Interviewer: The target is the bacterial ATP-dependent Clp protease adapter protein ClpS: MRLSKDRQVTQHHEQAVQEAKPALQKPTLYMVLLLNDDYTPMEFVVDVLQQVFFKGYDEAVQLMLSVHNSGQAVCGVYPLEIAEMKVKQVQDLAGEQKHPLKSILEPE

The starting nanobody, numbered sequentially like the target, is: EVQLLESGGGEVQPGGSLRLSCAASGFTIGDYAMHWYRQAPGKQREWVSTITMLGITFYASSVKGRFTISRDNAKNTLYLQMSSLRAEDTAVYYCAKEVLDVEEDEYIGYWGQGTLVTVKP

Co-folded model of the target and the binder:
Amino acid sequence: MRLSKDRQVTQHHEQAVQEAKPALQKPTLYMVLLLNDDYTPMEFVVDVLQQVFFKGYDEAVQLMLSVHNSGQAVCGVYPLEIAEMKVKQVQDLAGEQKHPLKSILEPE
Amino acid sequence: EVQLLESGGGEVQPGGSLRLSCAASGFTIGDYAMHWYRQAPGKQREWVSTITMLGITFYASSVKGRFTISRDNAKNTLYLQMSSLRAEDTAVYYCAKEVLDVEEDEYIGYWGQGTLVTVKP
């Protein structure tokens, strides 16, 4: 089933003229956060911010310091499907290096 | 105008292989993270794979080791090489472009119309 073409034609010209553009959605957005812990190296947090969240180095350092100092920081805001993917990517990178770094998502 | 055109779907037997393509226009594919998603009938859309601007790849646990994401920047095309296909891989597959920053009024993903992959039981 395609998003724009799931209409049955039961009365031709009335329903056949319903043409949907590809759906424009205003999805609920989710914040993706990194959470502080006592064991994950600061340089690894910067690396995650650059690789997963595509932050430049200076912004990644500032966000890492926010995680350290405030306990968490918002790293980006995304639709649910992308936010879930970002959380998974953090988990995979942290798991490869055996760091306890956690990421969560919350509705904006 | 951003456009994403998926192709390469079809019917295959279990254990078979397919390569999906996503031709992009309106932007340079290598400047963005690119994703594959899929949606099986009656299910929510699920993330499959990502390739970042730096070429780092990520996979959902259900496809890791069987699917390979890649891109050809000269052709502005994203690929998904699928092998060892199973019945549960039957879905419409979509490619998607990620924006680098999210503003309040922007969608952060662009989708194509999808390409159907059917793995016959």

Designer: All structures and binding effects here are computed, and would take experiments to confirm.

Interviewer: Would I regret ordering F to I at position 58 with E to L at position 104?

Designer: Probably; predicted binding gets worse, so the starting design stays. The binder's F58, in CDR2, rests against target Q89 and L93, while E104 in CDR3 has no lasting contact. The mutant has no reliable pose. Isoleucine may cover that helical patch less well, but the edits aren't separated.

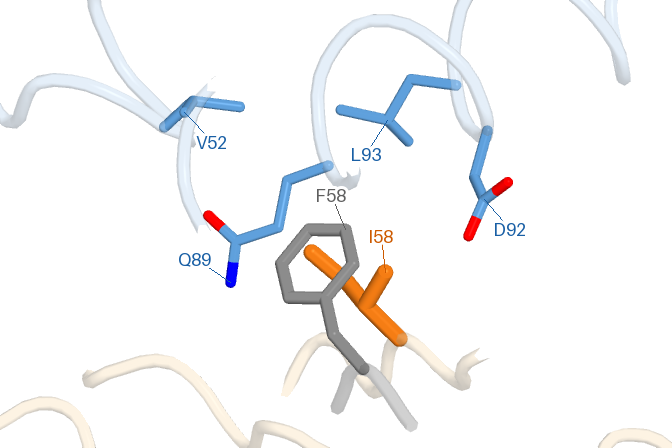
F to I at position 58 near target Q89 and L93, with the old side chain gray, the new one orange and target residues blue. These views use one predicted model apiece and draw its polar contacts as dashes; the text goes by what most predictions agree on, which may be fewer bonds.

Interviewer: Is binding worse or better with V to D at position 102 and G to T at position 109?

Designer: Better, by prediction, and both CDR3 edits carry forward. The pose shifts: D102 gives up valine's contacts with target V77 and Y78, while T109 grazes target I82, where glycine had no steady partner. These contacts don't clearly explain the gain, and neither edit can take sole credit.

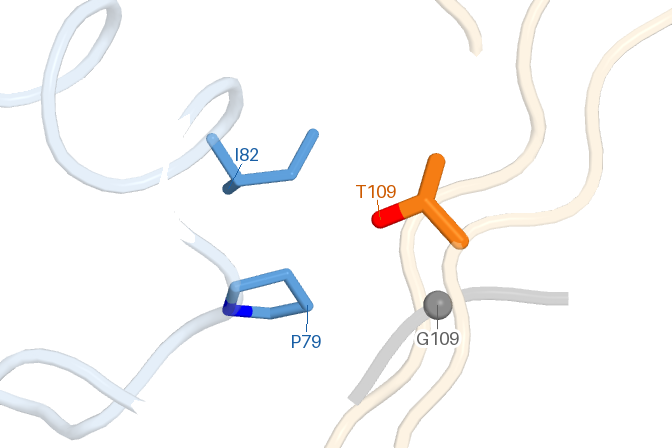
G to T at position 109, with target P79 and I82.

Interviewer: Does T to W at position 52 enhance binding?

Designer: No, predicted binding falls far below the best design so far. T52 in CDR2 sits against target F54, in a loop. With tryptophan, no convincing pose emerges, perhaps because its double ring needs more room than this spot offers.

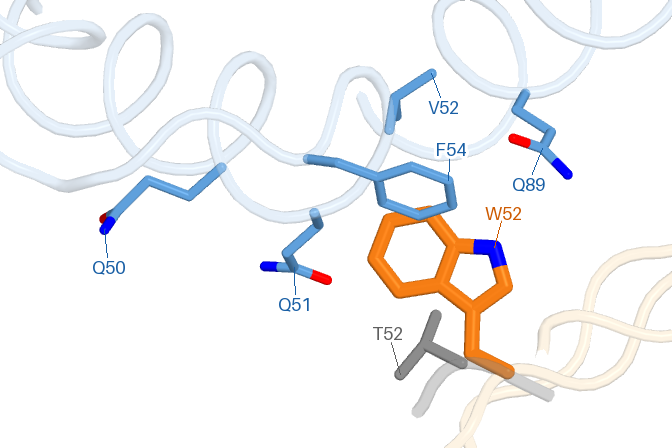
T to W at position 52, with target Q51, V52 and F54.

Interviewer: What happens to affinity with F to T at position 58 and E to Q at position 106?

Designer: Predicted affinity falls sharply. In the best design so far, F58 covers target V52, Q89 and L93, and E106 in CDR3 has no steady partner. The mutant's placement is uncertain; small, polar threonine plausibly leaves that largely nonpolar patch uncovered.

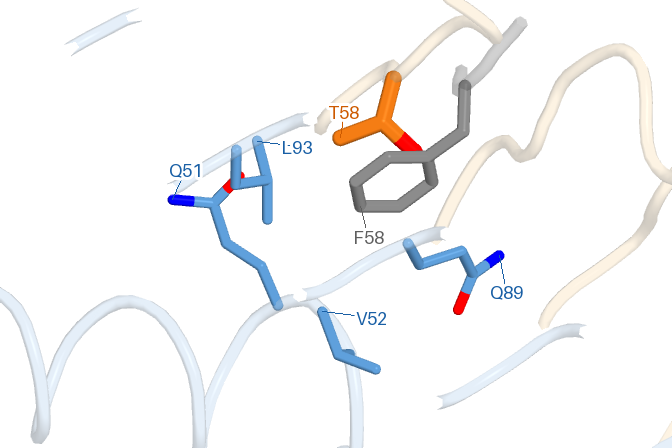
F to T at position 58, with target V52, Q89 and L93.

Interviewer: Can you tell me whether F to L at position 58 alone improves or worsens binding?

Designer: It greatly worsens predicted binding and leaves no dependable pose. Leucine is still hydrophobic, so I infer that target V52, Q89 and L93 suit phenylalanine's size and flat shape as well as its greasiness.

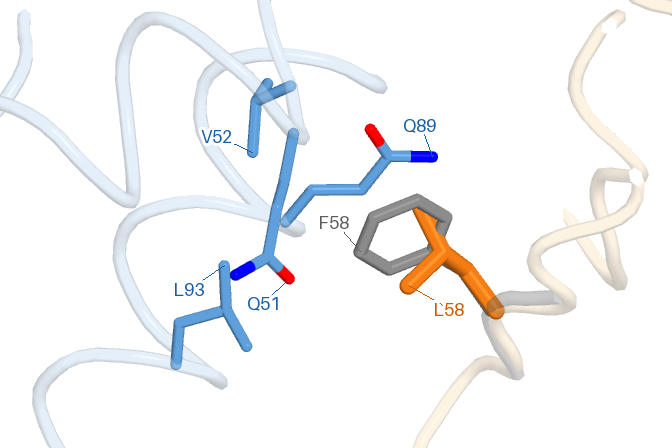
F to L at position 58, overlaid near target V52, Q89 and L93.

Interviewer: Would I regret T to D at position 52 with E to K at position 106?

Designer: Probably; computed binding is far worse, with no settled pose. Aspartate puts a charge where the binder's T52 meets target F54, which could be costly to bury. Lysine reverses a charge with no regular target contact, but may contribute too.

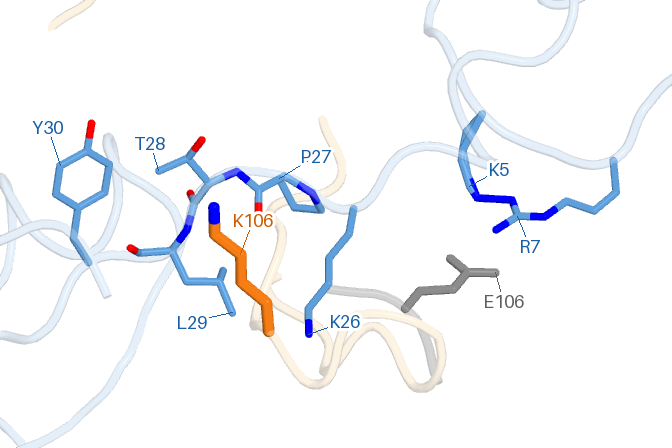
E to K at position 106, overlaid near target K26, P27 and L29.

Interviewer: Is binding worse or better with T to H at position 50 and F to Y at position 58?

Designer: Much worse, as modelled. T50 in CDR2 hydrogen-bonds to target Q89, which the binder's F58 also touches. The mutant can't be placed reliably. Enlarging both side chains may crowd that glutamine and break the bond.

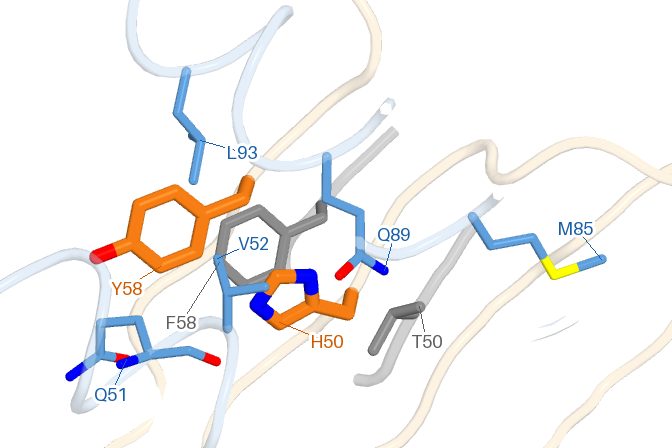
T to H at position 50 and F to Y at position 58, with target M85, Q89 and L93.

Interviewer: Does Y to F at position 107 enhance binding?

Designer: Yes, it enhances predicted binding and joins D102 and T109 in the best design so far. Y107 in CDR3 only brushes target P79; in a shifted pose, F107 lies against target L29, and framework R45 gains contact with target E81. Dropping the hydroxyl probably makes the ring a better neighbour for leucine.

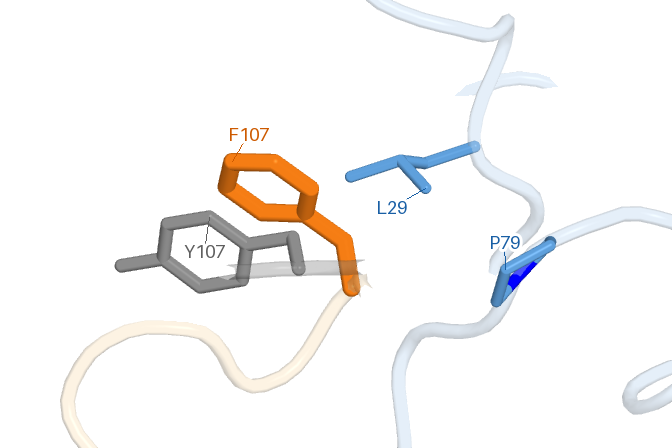
Y to F at position 107, with target L29 and P79.

Interviewer: What happens to affinity when E to W at position 98 is introduced?

Designer: Modelled affinity drops steeply. E98 in CDR3 forms a salt bridge with K86 on a target helix. Tryptophan removes the charge and adds bulk, and either could explain why no clear pose remains.

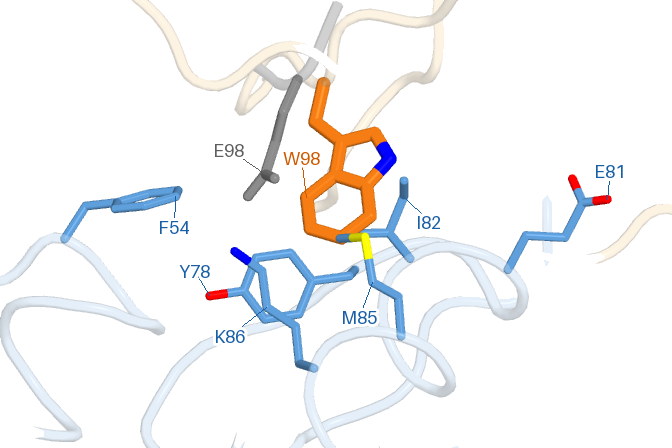
E to W at position 98, overlaid near target F54, I82 and K86.

Interviewer: Do I to E at position 56 and E to R at position 98 together improve or worsen binding?

Designer: They worsen predicted binding greatly, leaving the pose unresolved. I56 in CDR2 leans on target Q51, and glutamate makes that nonpolar side chain charged. Arginine may repel target K86, which the binder's E98 attracts.

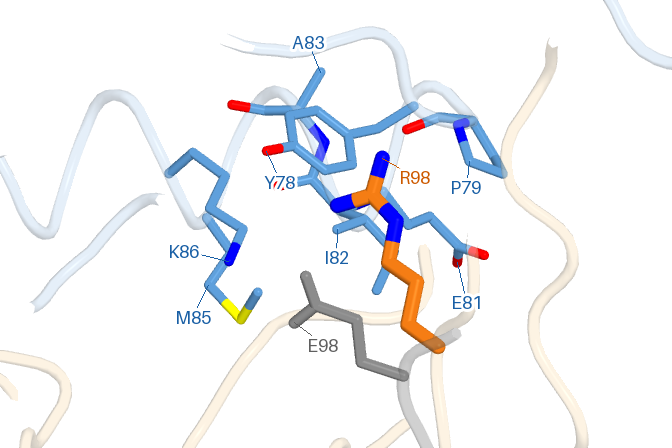
E to R at position 98, overlaid near target I82, M85 and K86.

Interviewer: Is F to Y at position 58 with E to G at position 106 something I'd regret ordering?

Designer: Probably; expected binding is far weaker, with no trustworthy pose. Tyrosine keeps the ring that meets target V52, Q89 and L93, but its hydroxyl may fit poorly there. Glycine removes no steady contact, though it could loosen CDR3.

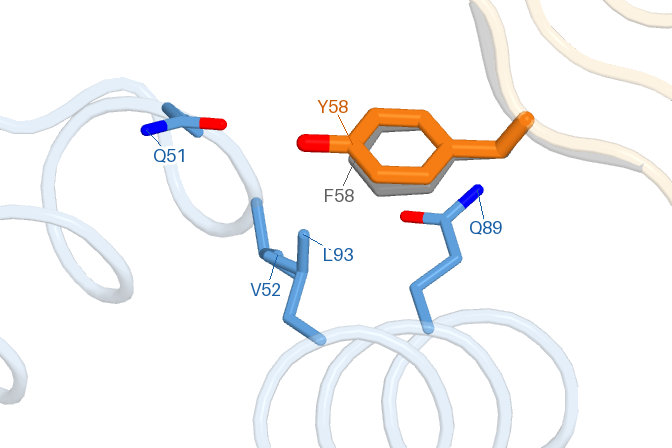
F to Y at position 58, overlaid near target V52, Q89 and L93.

Interviewer: Is binding worse or better with I to Y at position 56 and E to Y at position 98?

Designer: Far worse, by prediction. Bulky rings replace both the isoleucine touching target Q51 and the glutamate paired with target K86. The new contacts are uncertain, but tyrosine cannot supply that salt bridge.

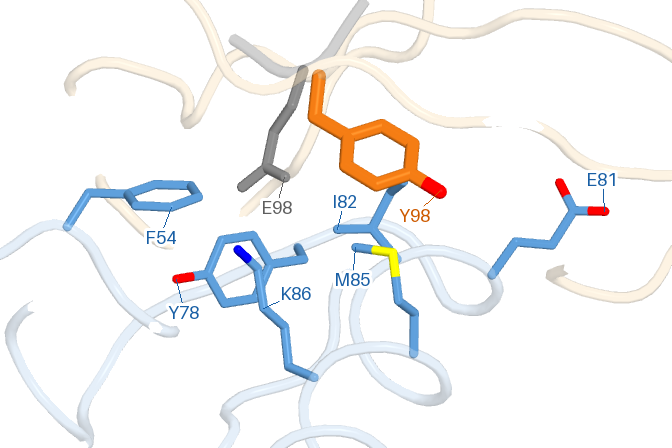
E to Y at position 98, overlaid near target F54, I82 and K86.

Interviewer: Does the mutant with H to I at position 35 and F to H at position 58 enhance binding?

Designer: No, it strongly reduces computed binding and has no credible pose. H35 in CDR1 sits against target M85. Branched isoleucine may fit there poorly, while histidine may be too polar to replace phenylalanine beside target V52 and L93.

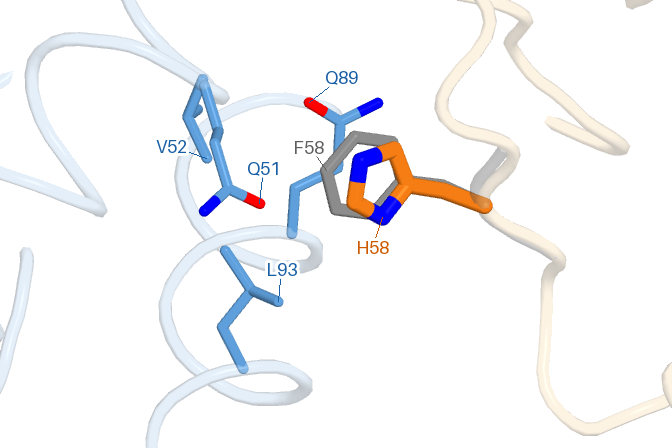
F to H at position 58, overlaid near target V52, Q89 and L93.

Interviewer: What happens to affinity with M to L at position 53?

Designer: Predicted affinity falls a long way. M53 in CDR2 nestles against target F54, whereas leucine only skims it. The pose shifts, and the binder's R45 loses its packing against target E81. Methionine's longer, flexible chain probably reaches the ring more easily.

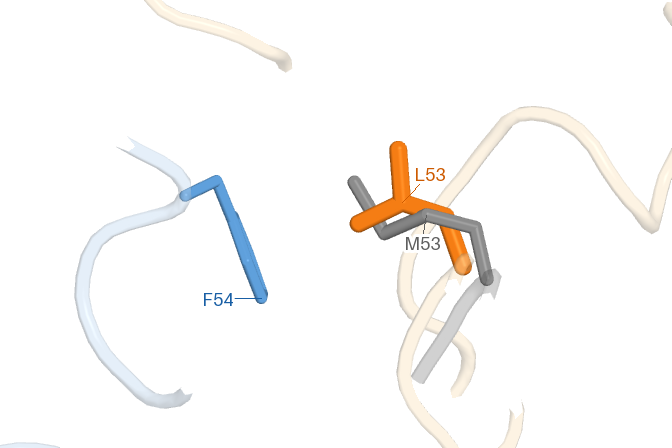
M to L at position 53, with target F54.

Interviewer: Can you tell me whether F to S at position 58 improves or worsens binding?

Designer: It worsens modelled binding severely, with no reliable placement. Tiny, polar serine presumably can't span target V52, Q89 and L93 as phenylalanine does.

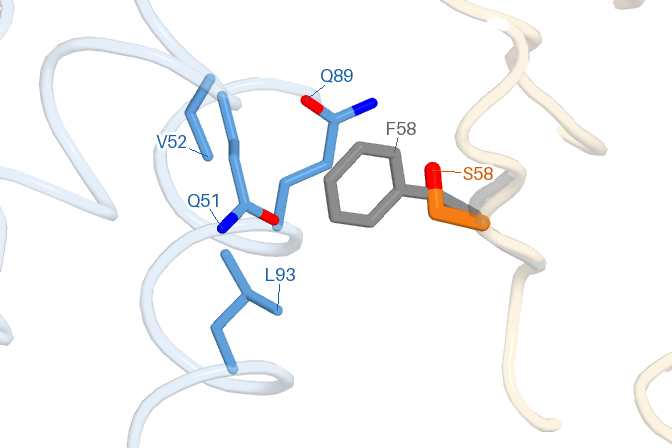
F to S at position 58, overlaid near target V52, Q89 and L93.

Interviewer: Would I regret ordering D to W at position 101?

Designer: Probably; predicted binding gets much worse. D101 in CDR3 makes a salt bridge with K55 in a target loop. The mutant has no firm pose, which could reflect the lost charge pair, the added bulk, or both.

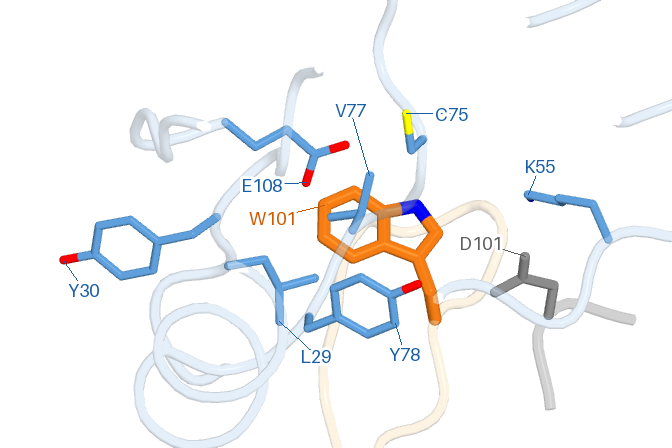
D to W at position 101, overlaid near target K55, V77 and Y78.

Interviewer: Is binding worse or better with H to Y at position 35 and T to V at position 50?

Designer: Far worse, as computed, and the pose is unclear. Valine resembles threonine in shape but lacks a hydroxyl to hydrogen-bond with target Q89. Tyrosine may crowd target M85, where histidine fits. Either edit could be responsible.

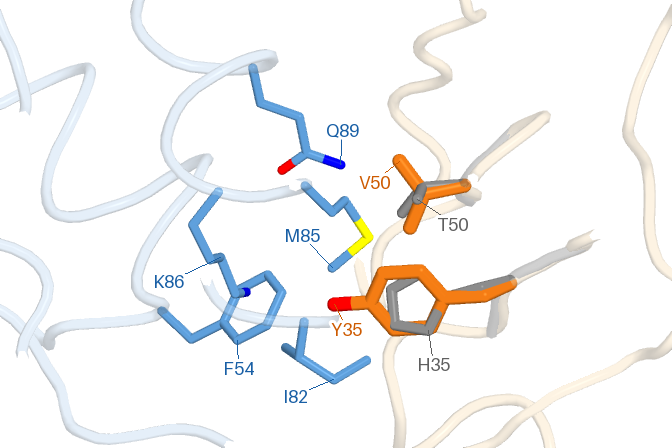
H to Y at position 35 and T to V at position 50, overlaid near target M85 and Q89.

Interviewer: Does E to N at position 98 enhance binding?

Designer: No, predicted binding is greatly reduced, without a convincing pose. Asparagine is small and polar, so excess bulk can't explain every loss here. The common factor appears to be losing a negative charge that reaches target K86.

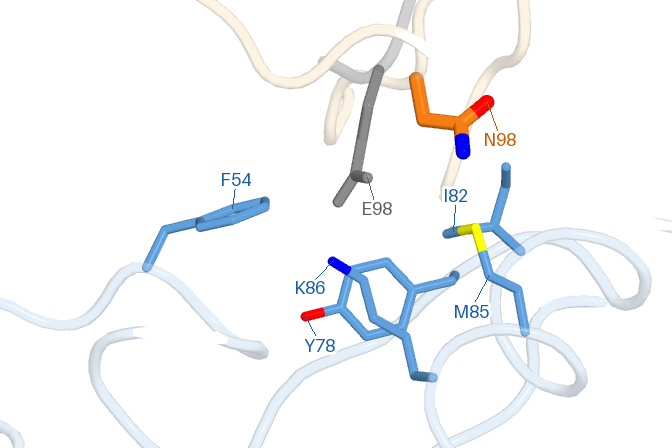
E to N at position 98, overlaid near target I82, M85 and K86.

Interviewer: What happens to affinity with T to W at position 52 and E to W at position 98?

Designer: Expected affinity plunges, and the mutant can't be placed with confidence. It replaces the threonine against target F54 and the glutamate bridging to target K86. Each edit is unfavorable alone, and pairing them offers no rescue.

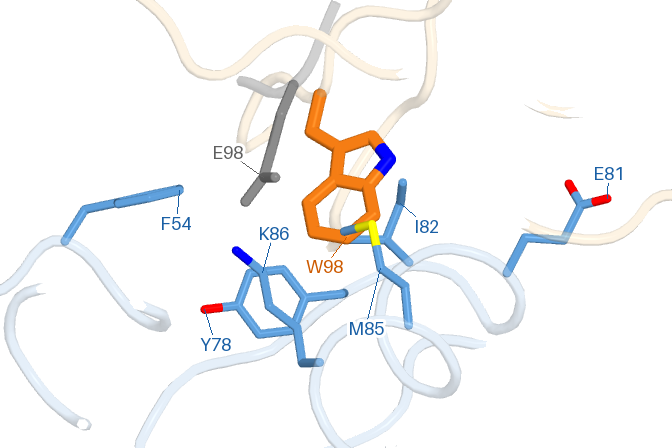
E to W at position 98, overlaid near target F54, M85 and K86.

Interviewer: Which design comes out best overall?

Designer: The one carrying V to D at position 102, Y to F at position 107 and G to T at position 109: EVQLLESGGGEVQPGGSLRLSCAASGFTIGDYAMHWYRQAPGKQREWVSTITMLGITFYASSVKGRFTISRDNAKNTLYLQMSSLRAEDTAVYYCAKEVLDDEEDEFITYWGQGTLVTVKP

Its predicted binding is far better than the starting design's, though confidence in the modelled interface is moderate.

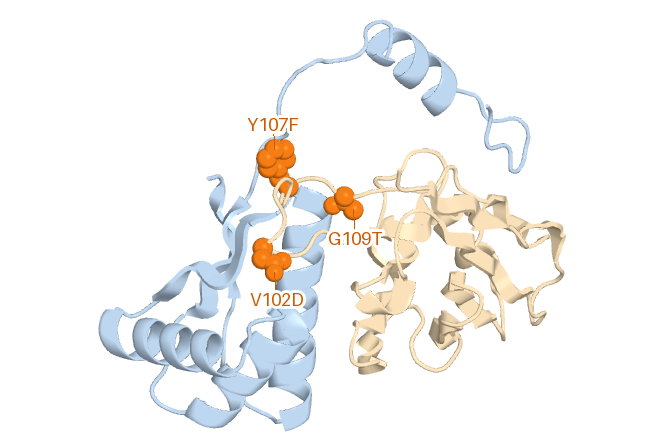
The final complex, with the target pale blue, the binder pale orange and side chains that differ from the start as orange spheres.

Interviewer: What does this target want from a binder?

Designer: The predictions favor close-fitting side chains around target F54 and the nearby helices. The binder's small A33 and T52 and flexible M53 meet that ring, while its I56 meets target Q51. Position 58 prefers phenylalanine across target V52, Q89 and L93, and the binder's T50 offers that glutamine a hydrogen bond. Its H35 and W47 rings rest on target M85. The cases for H35, T50 and I56 depend on paired edits, so they are less certain.

They also favor acids at binder positions 98 and 101, facing target K86 and K55, and phenylalanine at 107 against target L29. The binder's T109 ends up against target I82. In the framework, Y37, R45 and W111 gather around target E81, and K64 pairs with target E96, though no edit tests the framework.

The things to avoid, by these predictions, are replacing either of those acids, adding bulk at position 52, and swapping out F58 or M53, even for something as similar as leucine.